Reading a nanobody's grip on an HNH endonuclease protein

At the very end of the target chain shown here sits a tryptophan, a broad, greasy, aromatic side chain within reach of the binder. Around it lies a mixed surface: a few nonpolar patches, exposed backbone, and many positively charged lysines and arginines. The target is an HNH endonuclease signature motif containing protein from Gammaproteobacteria, and the binder is a nanobody. Everything below, structures and outcomes alike, is computed rather than measured, and the model may be mistaken.

Target sequence: MSKPRISLKKPRNRAFNQQQGRCYYCGTLMWAKSPKEVISKLKVTKKQAESLMCTGEHLTAHRDGGDDSYENIVAACLYCNQKRHKRKDDLSPVKYKALVKRRLEKGRWRNW
Starting nanobody sequence: EVQLVESGGGLVQAGGSLRLSCVASGIGYTLYNMAWYRQPPGNERDWVATIIGRSTNYADSVKGRFTVSRDNAKNTLYLQMNSLEPEDTATYYCWDDLRNIWGQGTLVTVSS

Predicted complex (target, then binder):
């Protein structure tokens, strides 16, 4: 049996709602439809809000015969997504989340 | 389990300065996306300043007089308030965006 192929948009939107609009990696509020969602709540600028756009991320992919694609997609902000994909190493999402947490603790995440 | 405790309020003459502290308690606690609000007597709670990552934003009424900062080694958020005016009289609250929690507040009274 094969699982259905789905776009990332539907599982991303579900993950966004399940995560109450917060980034899987850094925990900050994201926007899905309009940057106004985060500007009014976080008092950020329009330019800052651009990096808070919600994106979809694969966790760990694997399954053998069920519809598990929704379990493999989390919502992450554009900043965390882009920084992850610029890395030369191949960190899993779980290991990357731990790295982001460690950098947040040191105040070294997000260069705004 | 996790609590925010403000301190540093008190009575000060107009033109004076105060530094407020907001200490987070809890194992593994990290301050990252934080804000200060204030509630003048008999009025609604107003936004004062936000620190998100390394970016700071201020309400127009305090810009140039107040500075928000964070010391993650001490799990402490600060608000340096200079050139205080009687209109700054309020109970000051810190807010943690990631956890959506508030402190209990610290009263600042600015006498003329």
């Amino acid at each position: 049996m094969s699982k259905p192929r789905i776009s990332l948009k539907k599982p991303r939107n579900r993950a966004f709602n399940q995560q109450q609009g917060r980034c899987y990696y850094c925990g900050t509020l994201m926007w899905a439809k309009s940057p106004k969602e985060v500007i009014s709540k976080l008092k950020v600028t329009k330019k800052q809000a651009e990096s808070l756009m919600c994106t979809g991320e694969h966790l760990t992919a694997h399954r053998d015969g069920g519809d598990d694609s929704y379990e493999n997609i989390v919502a992450a902000c554009l900043y965390c997504n882009q920084k992850r994909h610029k890395r030369k190493d191949d960190l899993s999402p779980v290991k990357y989340k731990a790295l982001v947490k460690r950098r947040l603790e040191k105040g070294r995440w997000r260069n705004w | 389990e996790v609590q925010l405790v403000e301190s540093g309020g008190g009575l000060v003459q107009a033109g004076g300065s105060l530094r407020l502290s907001c200490v987070a308690s809890g194992i593994g606690y990290t301050l990252y996306n934080m804000a200060w609000y204030r509630q003048p007597p008999g009025n609604e709670r107003d936004w004062v300043a936000t620190i998100i990552g390394r970016s700071t934003n201020y309400a127009d009424s305090v810009k140039g007089r107040f500075t928000v900062s964070r010391d993650n080694a001490k799990n402490t958020l600060y608000l340096q308030m200079n050139s205080l005016e009687p209109e700054d009289t309020a109970t000051y609250y810190c807010w943690d965006d990631l956890r959506n929690i508030w402190g209990q507040g610290t009263l600042v009274t600015v006498s003329s």

Numbering runs straight along each chain, not by an antibody scheme. That last target residue is W112, and in the starting model the binder's I52 and S55 pack on it. Nearby, binder N57 hydrogen-bonds to the backbone of target K43. Binder T30 and Y32, in the first loop (CDR1), lie against target E105 and L104. In the third loop (CDR3), binder D97 forms a salt bridge with target R22, and L98 packs on target G27. The starting design is the first running best. As you read, try to answer each question before going on.

What happens when three CDR1 residues change together, T30S/Y32R/N33S? In the running best, T30 packs on target E105, Y32 packs on L104, and N33 hydrogen-bonds to T28. This mutant is predicted to destabilize the complex, so the running best stays. The model gives no reliable placement for the new side chains. Charged R32 is probably a poorer partner for nonpolar L104 than tyrosine, but the three mutations can't be judged separately.

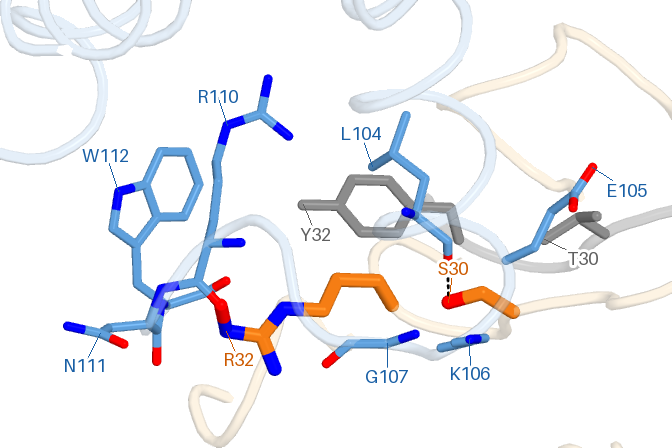
Close-up of T30S and Y32R near target L104 and E105, with old side chains gray, new ones orange and target residues blue. Dashes in these pictures mark polar contacts in a single prediction; the text counts only contacts that most of the models share.

What if T30 alone becomes an acid, T30D? The threonine sits at the edge of the first loop, packed on target E105. By the model, the mutant is less likely to bind, and the running best is kept. The new contacts can't be read with confidence, but placing one negative charge beside another, D30 near E105, plausibly causes repulsion.

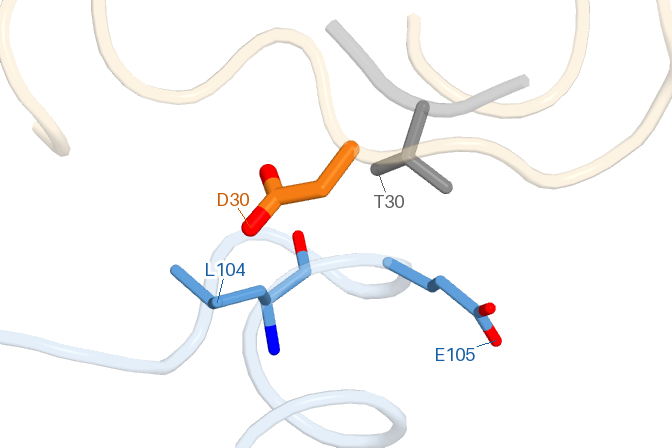
Close-up of T30D beside target L104 and E105, laid onto the earlier design's pose.

How does the second loop (CDR2) respond to T50D/S55Y/N57Y? T50 only grazes target L42 and K43, S55 hydrogen-bonds to Q48 and packs on W112, and N57 hydrogen-bonds to the backbone of K43. The predicted result is a strongly destabilized complex, and the running best is unchanged. No trustworthy contacts emerge. Two tyrosines are much larger than the residues they replace, so crowding is possible, though no single mutation can be blamed.

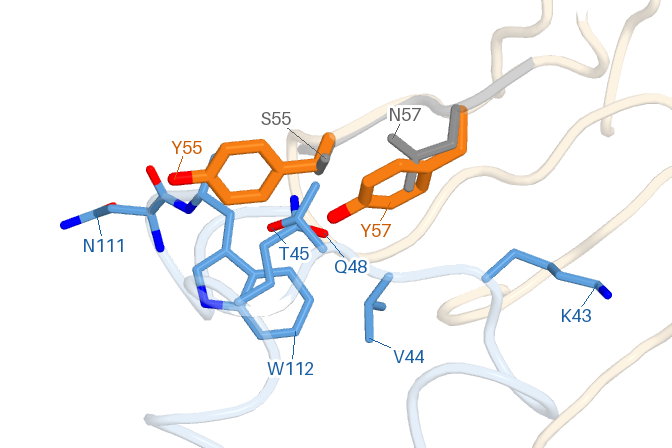
Close-up of S55Y and N57Y near target K43, Q48 and W112, laid onto the earlier design's pose.

And a different CDR2 set, I52Y/G53L/S55T? I52 packs on target L42 and W112, G53 just brushes W109, and S55 has its hydrogen bond to Q48 and its packing on W112. Again the model expects much weaker binding, so nothing is carried forward. The modelled interface is too uncertain to explain the loss, and the three mutations can't be told apart.

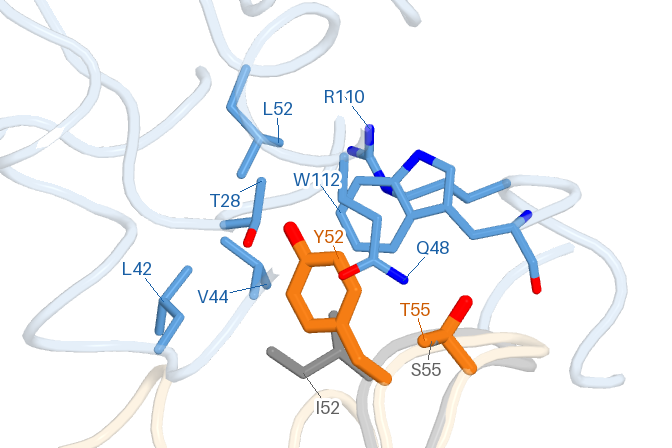
Close-up of I52Y and S55T near target L42, Q48 and W112, laid onto the earlier design's pose.

Can position 50 take a large ring, T50W? The threonine it replaces makes only slight contact with target L42 and K43. The mutant is predicted to destabilize the complex strongly, and the running best holds its place. The tryptophan's own contacts remain unclear. Its size is the likeliest problem, since it replaces a small side chain already close to the target.

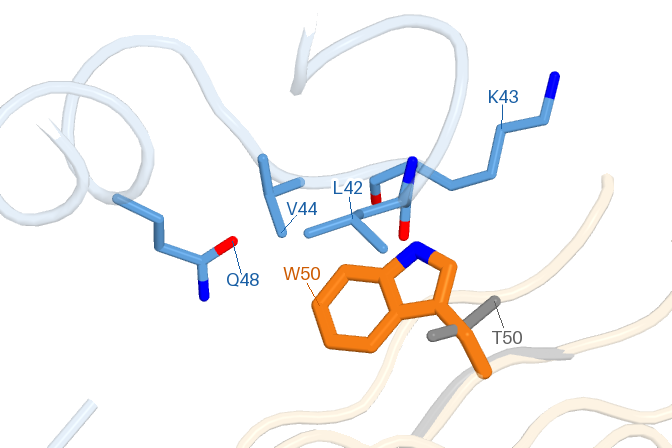
Close-up of T50W near target L42, K43 and Q48, laid onto the earlier design's pose.

What does N57L do? N57 is a polar residue at the end of the second loop, and its side chain hydrogen-bonds to the backbone of target K43. With leucine there, the design is less likely to bind, by the model, and the running best stays. No dependable contacts are seen for L57. A likely reason is simple: leucine's side chain can't form hydrogen bonds.

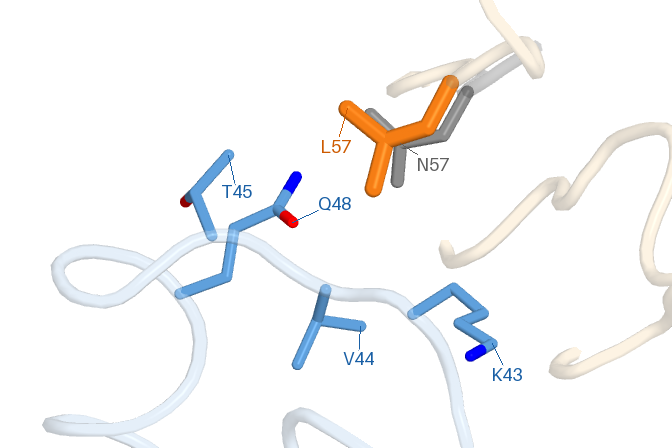
Close-up of N57L near target K43, V44, T45 and Q48.

Back to the first loop: what about T30H? The threonine's one clear contact is its packing on target E105. The mutant is predicted to leave the complex about as stable as before, so it isn't carried forward. H30 packs on E105 just as T30 does, and this unchanged contact fits the unchanged outcome.

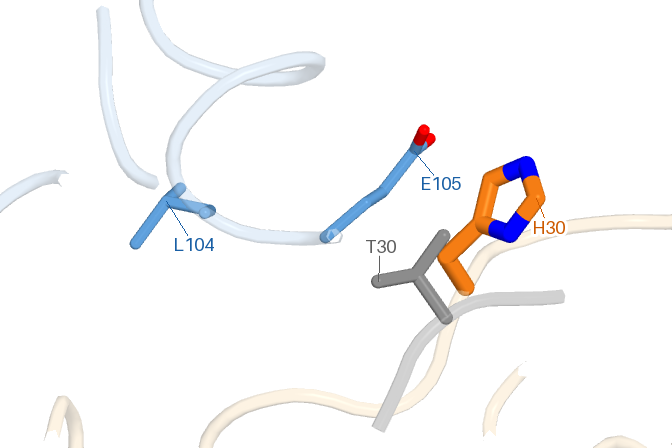
Close-up of T30H beside target L104 and E105.

What of S55L/D97E/L98Y, which spans two loops? S55 hydrogen-bonds to target Q48 and packs on W112. D97 forms a salt bridge with R22, hydrogen-bonds to it through its own backbone, and packs on L42. L98 packs on G27. This mutant is predicted to stabilize the complex greatly, and all three mutations enter the running best. L55 now packs on Q48 and W112. E97 keeps both links to R22 and packs on K41 as well as L42, while Y98 packs on R22 and G27. Elsewhere, N33 loses its hydrogen bond to T28. Nonpolar L55 probably suits aromatic W112, but the mutations came together, so none can claim the gain.

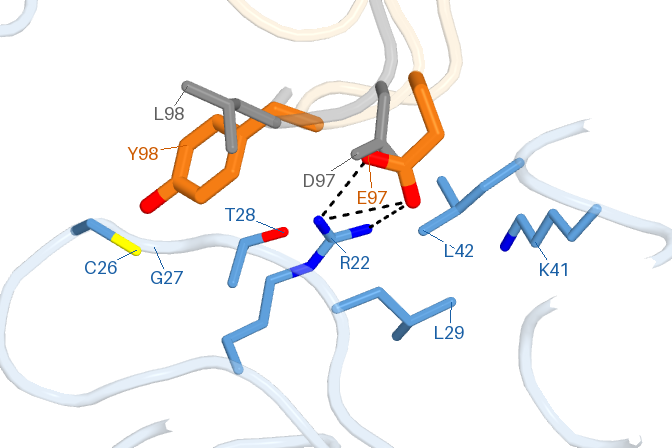
Close-up of D97E and L98Y near target R22, G27, K41 and L42.

Would an aromatic residue serve at position 54, as in R54Y? In the running best, the R54 side chain hydrogen-bonds to the backbone of target G107. By the model, the mutant is less likely to bind, and R54 remains. Yet Y54 is drawn with the same hydrogen bond, plus packing on G107, R108 and N111. The contacts therefore don't explain the result.

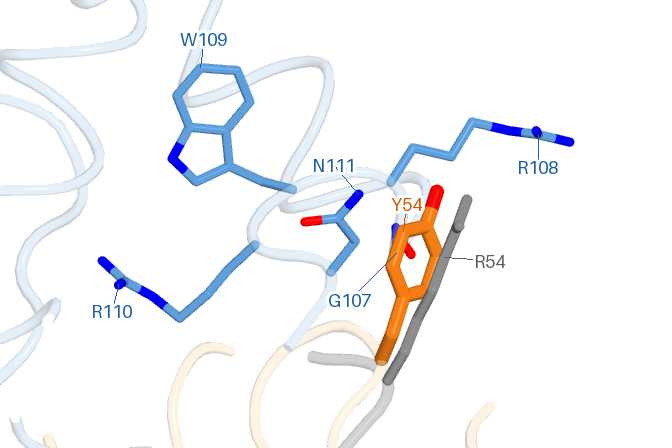
Close-up of R54Y near target G107, R108 and N111.

What about Y32F/L55M/N57M? Y32 packs on target L104, L55 packs on Q48 and W112, and N57 now hydrogen-bonds to Q48 as well as to the backbone of K43. The complex is predicted to be far less stable, and the running best doesn't change. The new side chains have no reliable placement. M57 can't replace the hydrogen bonds of N57, which may be part of the cause, but the other two mutations could matter too.

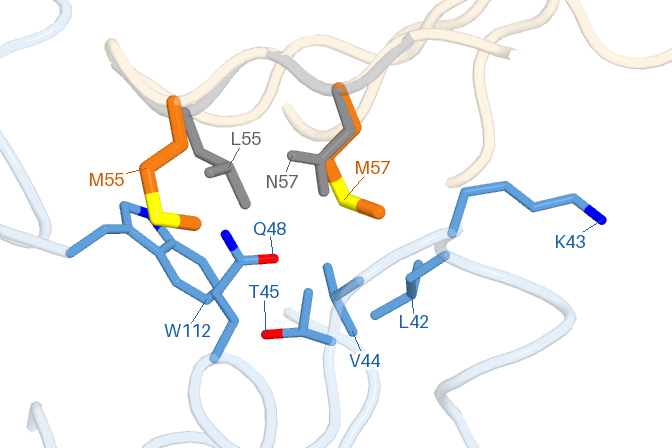
Close-up of L55M and N57M near target K43, Q48 and W112, laid onto the earlier design's pose.

How does the model judge N33F/R54E/E97K? N33 lightly touches target T28, L29 and L42, R54 hydrogen-bonds to the backbone of G107, and E97 has its salt bridge and backbone hydrogen bond to R22, with packing on K41 and L42. It ranks this mutant as much less likely to bind, so the running best survives. The new contacts can't be trusted. E97K puts a positive charge where R22 and K41 are already positive, so repulsion is a reasonable suspicion, though not an isolated cause.

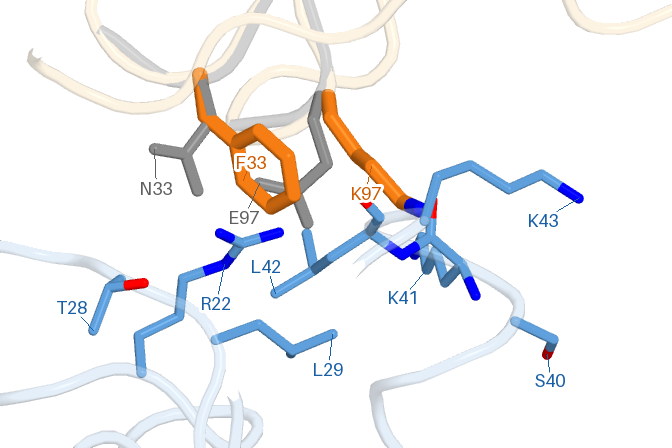
Close-up of N33F and E97K near target R22, L29, K41 and L42, laid onto the earlier design's pose.

Does tyrosine suit position 57 when it is the only change, N57Y? The asparagine hydrogen-bonds to target Q48 and to the backbone of K43. The answer is a large predicted loss of stability, and N57 stays in the running best. No clear contacts can be assigned to Y57. Tyrosine can form hydrogen bonds, so its greater bulk is the more likely difficulty.

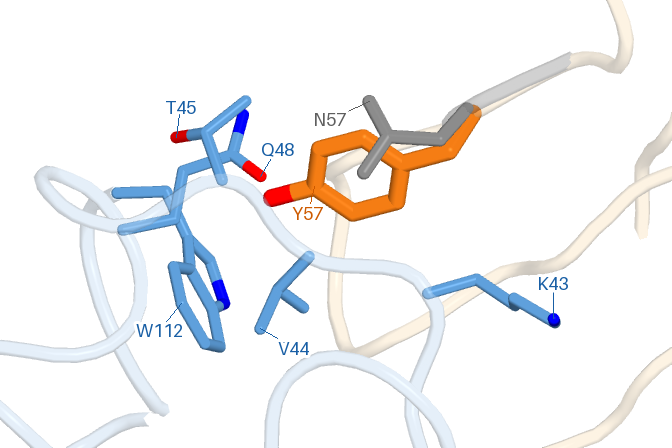
Close-up of N57Y near target K43, Q48 and W112, laid onto the earlier design's pose.

What happens with the largest aromatic side chain at position 30, T30W? In the present running best, T30 makes only light contact with target L104 and E105. The mutant is more likely to bind, by the model, and T30W is carried forward. W30 packs on both L104 and E105. Nearby, Y32 gains packing on C26 and G27 and a hydrogen bond to the backbone of C26, while N72 loses one to the backbone of L104. The broad nonpolar surface of tryptophan probably suits L104.

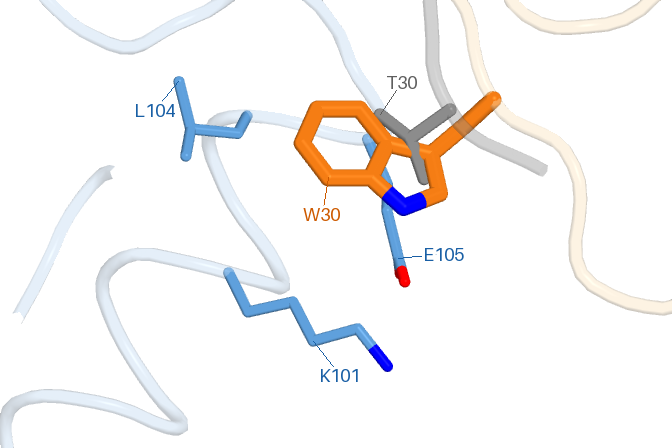
Close-up of T30W near target K101, L104 and E105.

Next, what does a side chain do where there is none, as in G53Y? G53 is in the second loop and barely meets target W109 and R110. The mutant is predicted to destabilize the complex strongly, so glycine remains. Y53 does pack on L104, R110 and W112, but Y32 loses its packing on C26 and its hydrogen bonds to the backbones of C26 and T28. The bulky ring may gain its contacts at the expense of those.

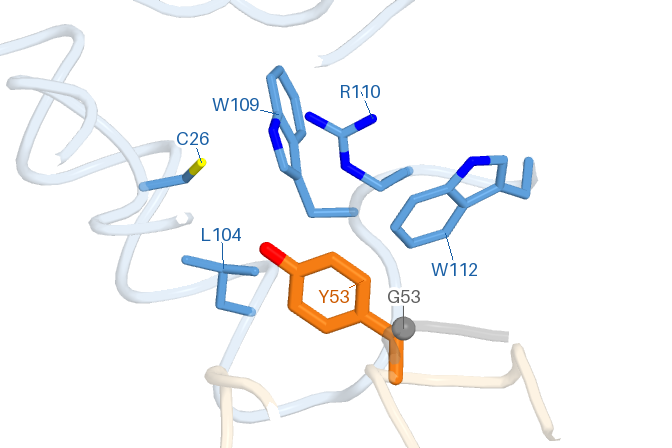
Close-up of G53Y near target C26, L104, R110 and W112.

And a polar side chain at the same place, G53Q? The starting point is the same glycine, with its slight contact with target W109 and R110. This time the complex is predicted to be more stable, and G53Q joins the running best. Q53 hydrogen-bonds to the backbones of L104, R108 and W109 and packs on L104, G107 and R110. N72 switches its hydrogen bond from the backbone of E105 to that of K106, while Y32 loses packing on T28 and I52 loses packing on L42. Glutamine's polar end probably suits this exposed backbone.

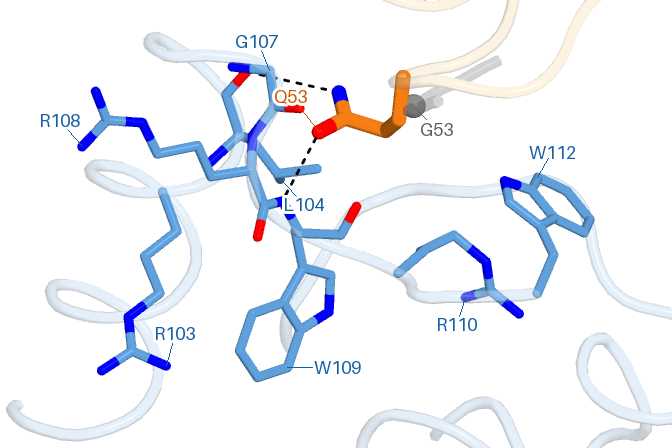
Close-up of G53Q near target L104, G107, R108, W109 and R110.

Is R54 worth replacing now, with R54F? In this running best the arginine lies close to target R108, like charge near like charge. The mutant is much less likely to bind, by the model, and R54 stays. F54 packs on R108, Y32 gains packing on T28, and Q53 trades its hydrogen bond to the backbone of L104 for one to that of R110. Removing a like charge might be expected to help, so these contacts don't account for the loss.

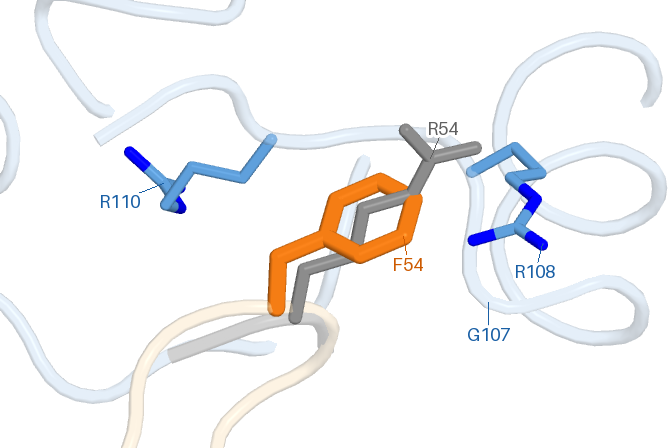
Close-up of R54F near target G107, R108 and R110.

The overall best is therefore the starting design with T30W/G53Q/S55L/D97E/L98Y, and it is predicted to form a far more stable complex than the start.

Final nanobody sequence: EVQLVESGGGLVQAGGSLRLSCVASGIGYWLYNMAWYRQPPGNERDWVATIIQRLTNYADSVKGRFTVSRDNAKNTLYLQMNSLEPEDTATYYCWDEYRNIWGQGTLVTVSS

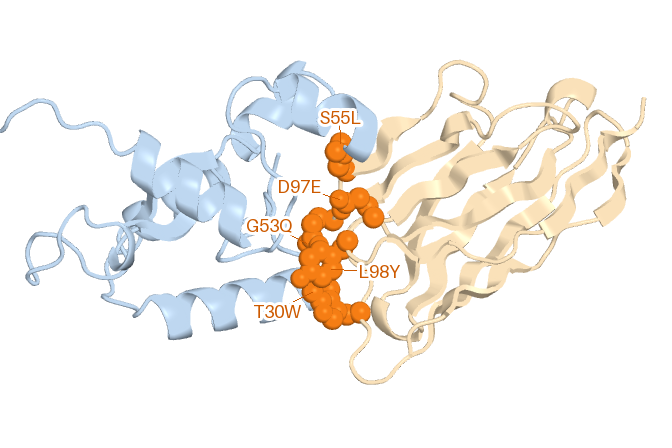
The whole final complex, target pale blue and binder pale orange, with side chains that differ from the start shown as orange spheres.

What, then, does this target want from a binder? The predictions favor a large aromatic side chain at binder position 30, against target L104 and E105: tryptophan does better than threonine, histidine merely equals it, and aspartate does worse. At position 53 they favor a polar side chain that can reach exposed target backbone. Glutamine helps, tyrosine hurts, and leucine appears only in a losing group.

Position 57 is best left as asparagine, which hydrogen-bonds to Q48 and the backbone of K43; leucine and tyrosine each do worse alone. Position 50 should stay small, since tryptophan there is costly. R54 is also best kept, as both tyrosine and phenylalanine do worse, for reasons the contacts don't reveal.

Other lessons are less certain because the mutations came in groups. Leucine at 55 against W112, glutamate at 97 facing R22 and K41, and tyrosine at 98 beside R22 and G27 are favored as a set, not proven one by one. Y32, N33 and I52 change only in losing groups, so keeping them is the cautious choice. The things to avoid are an acid beside E105, bulk at positions 50 and 57, and, more tentatively, a positive charge at position 97. More contacts on their own are no guarantee: Y53 and Y54 both add packing, and both are predicted to weaken binding.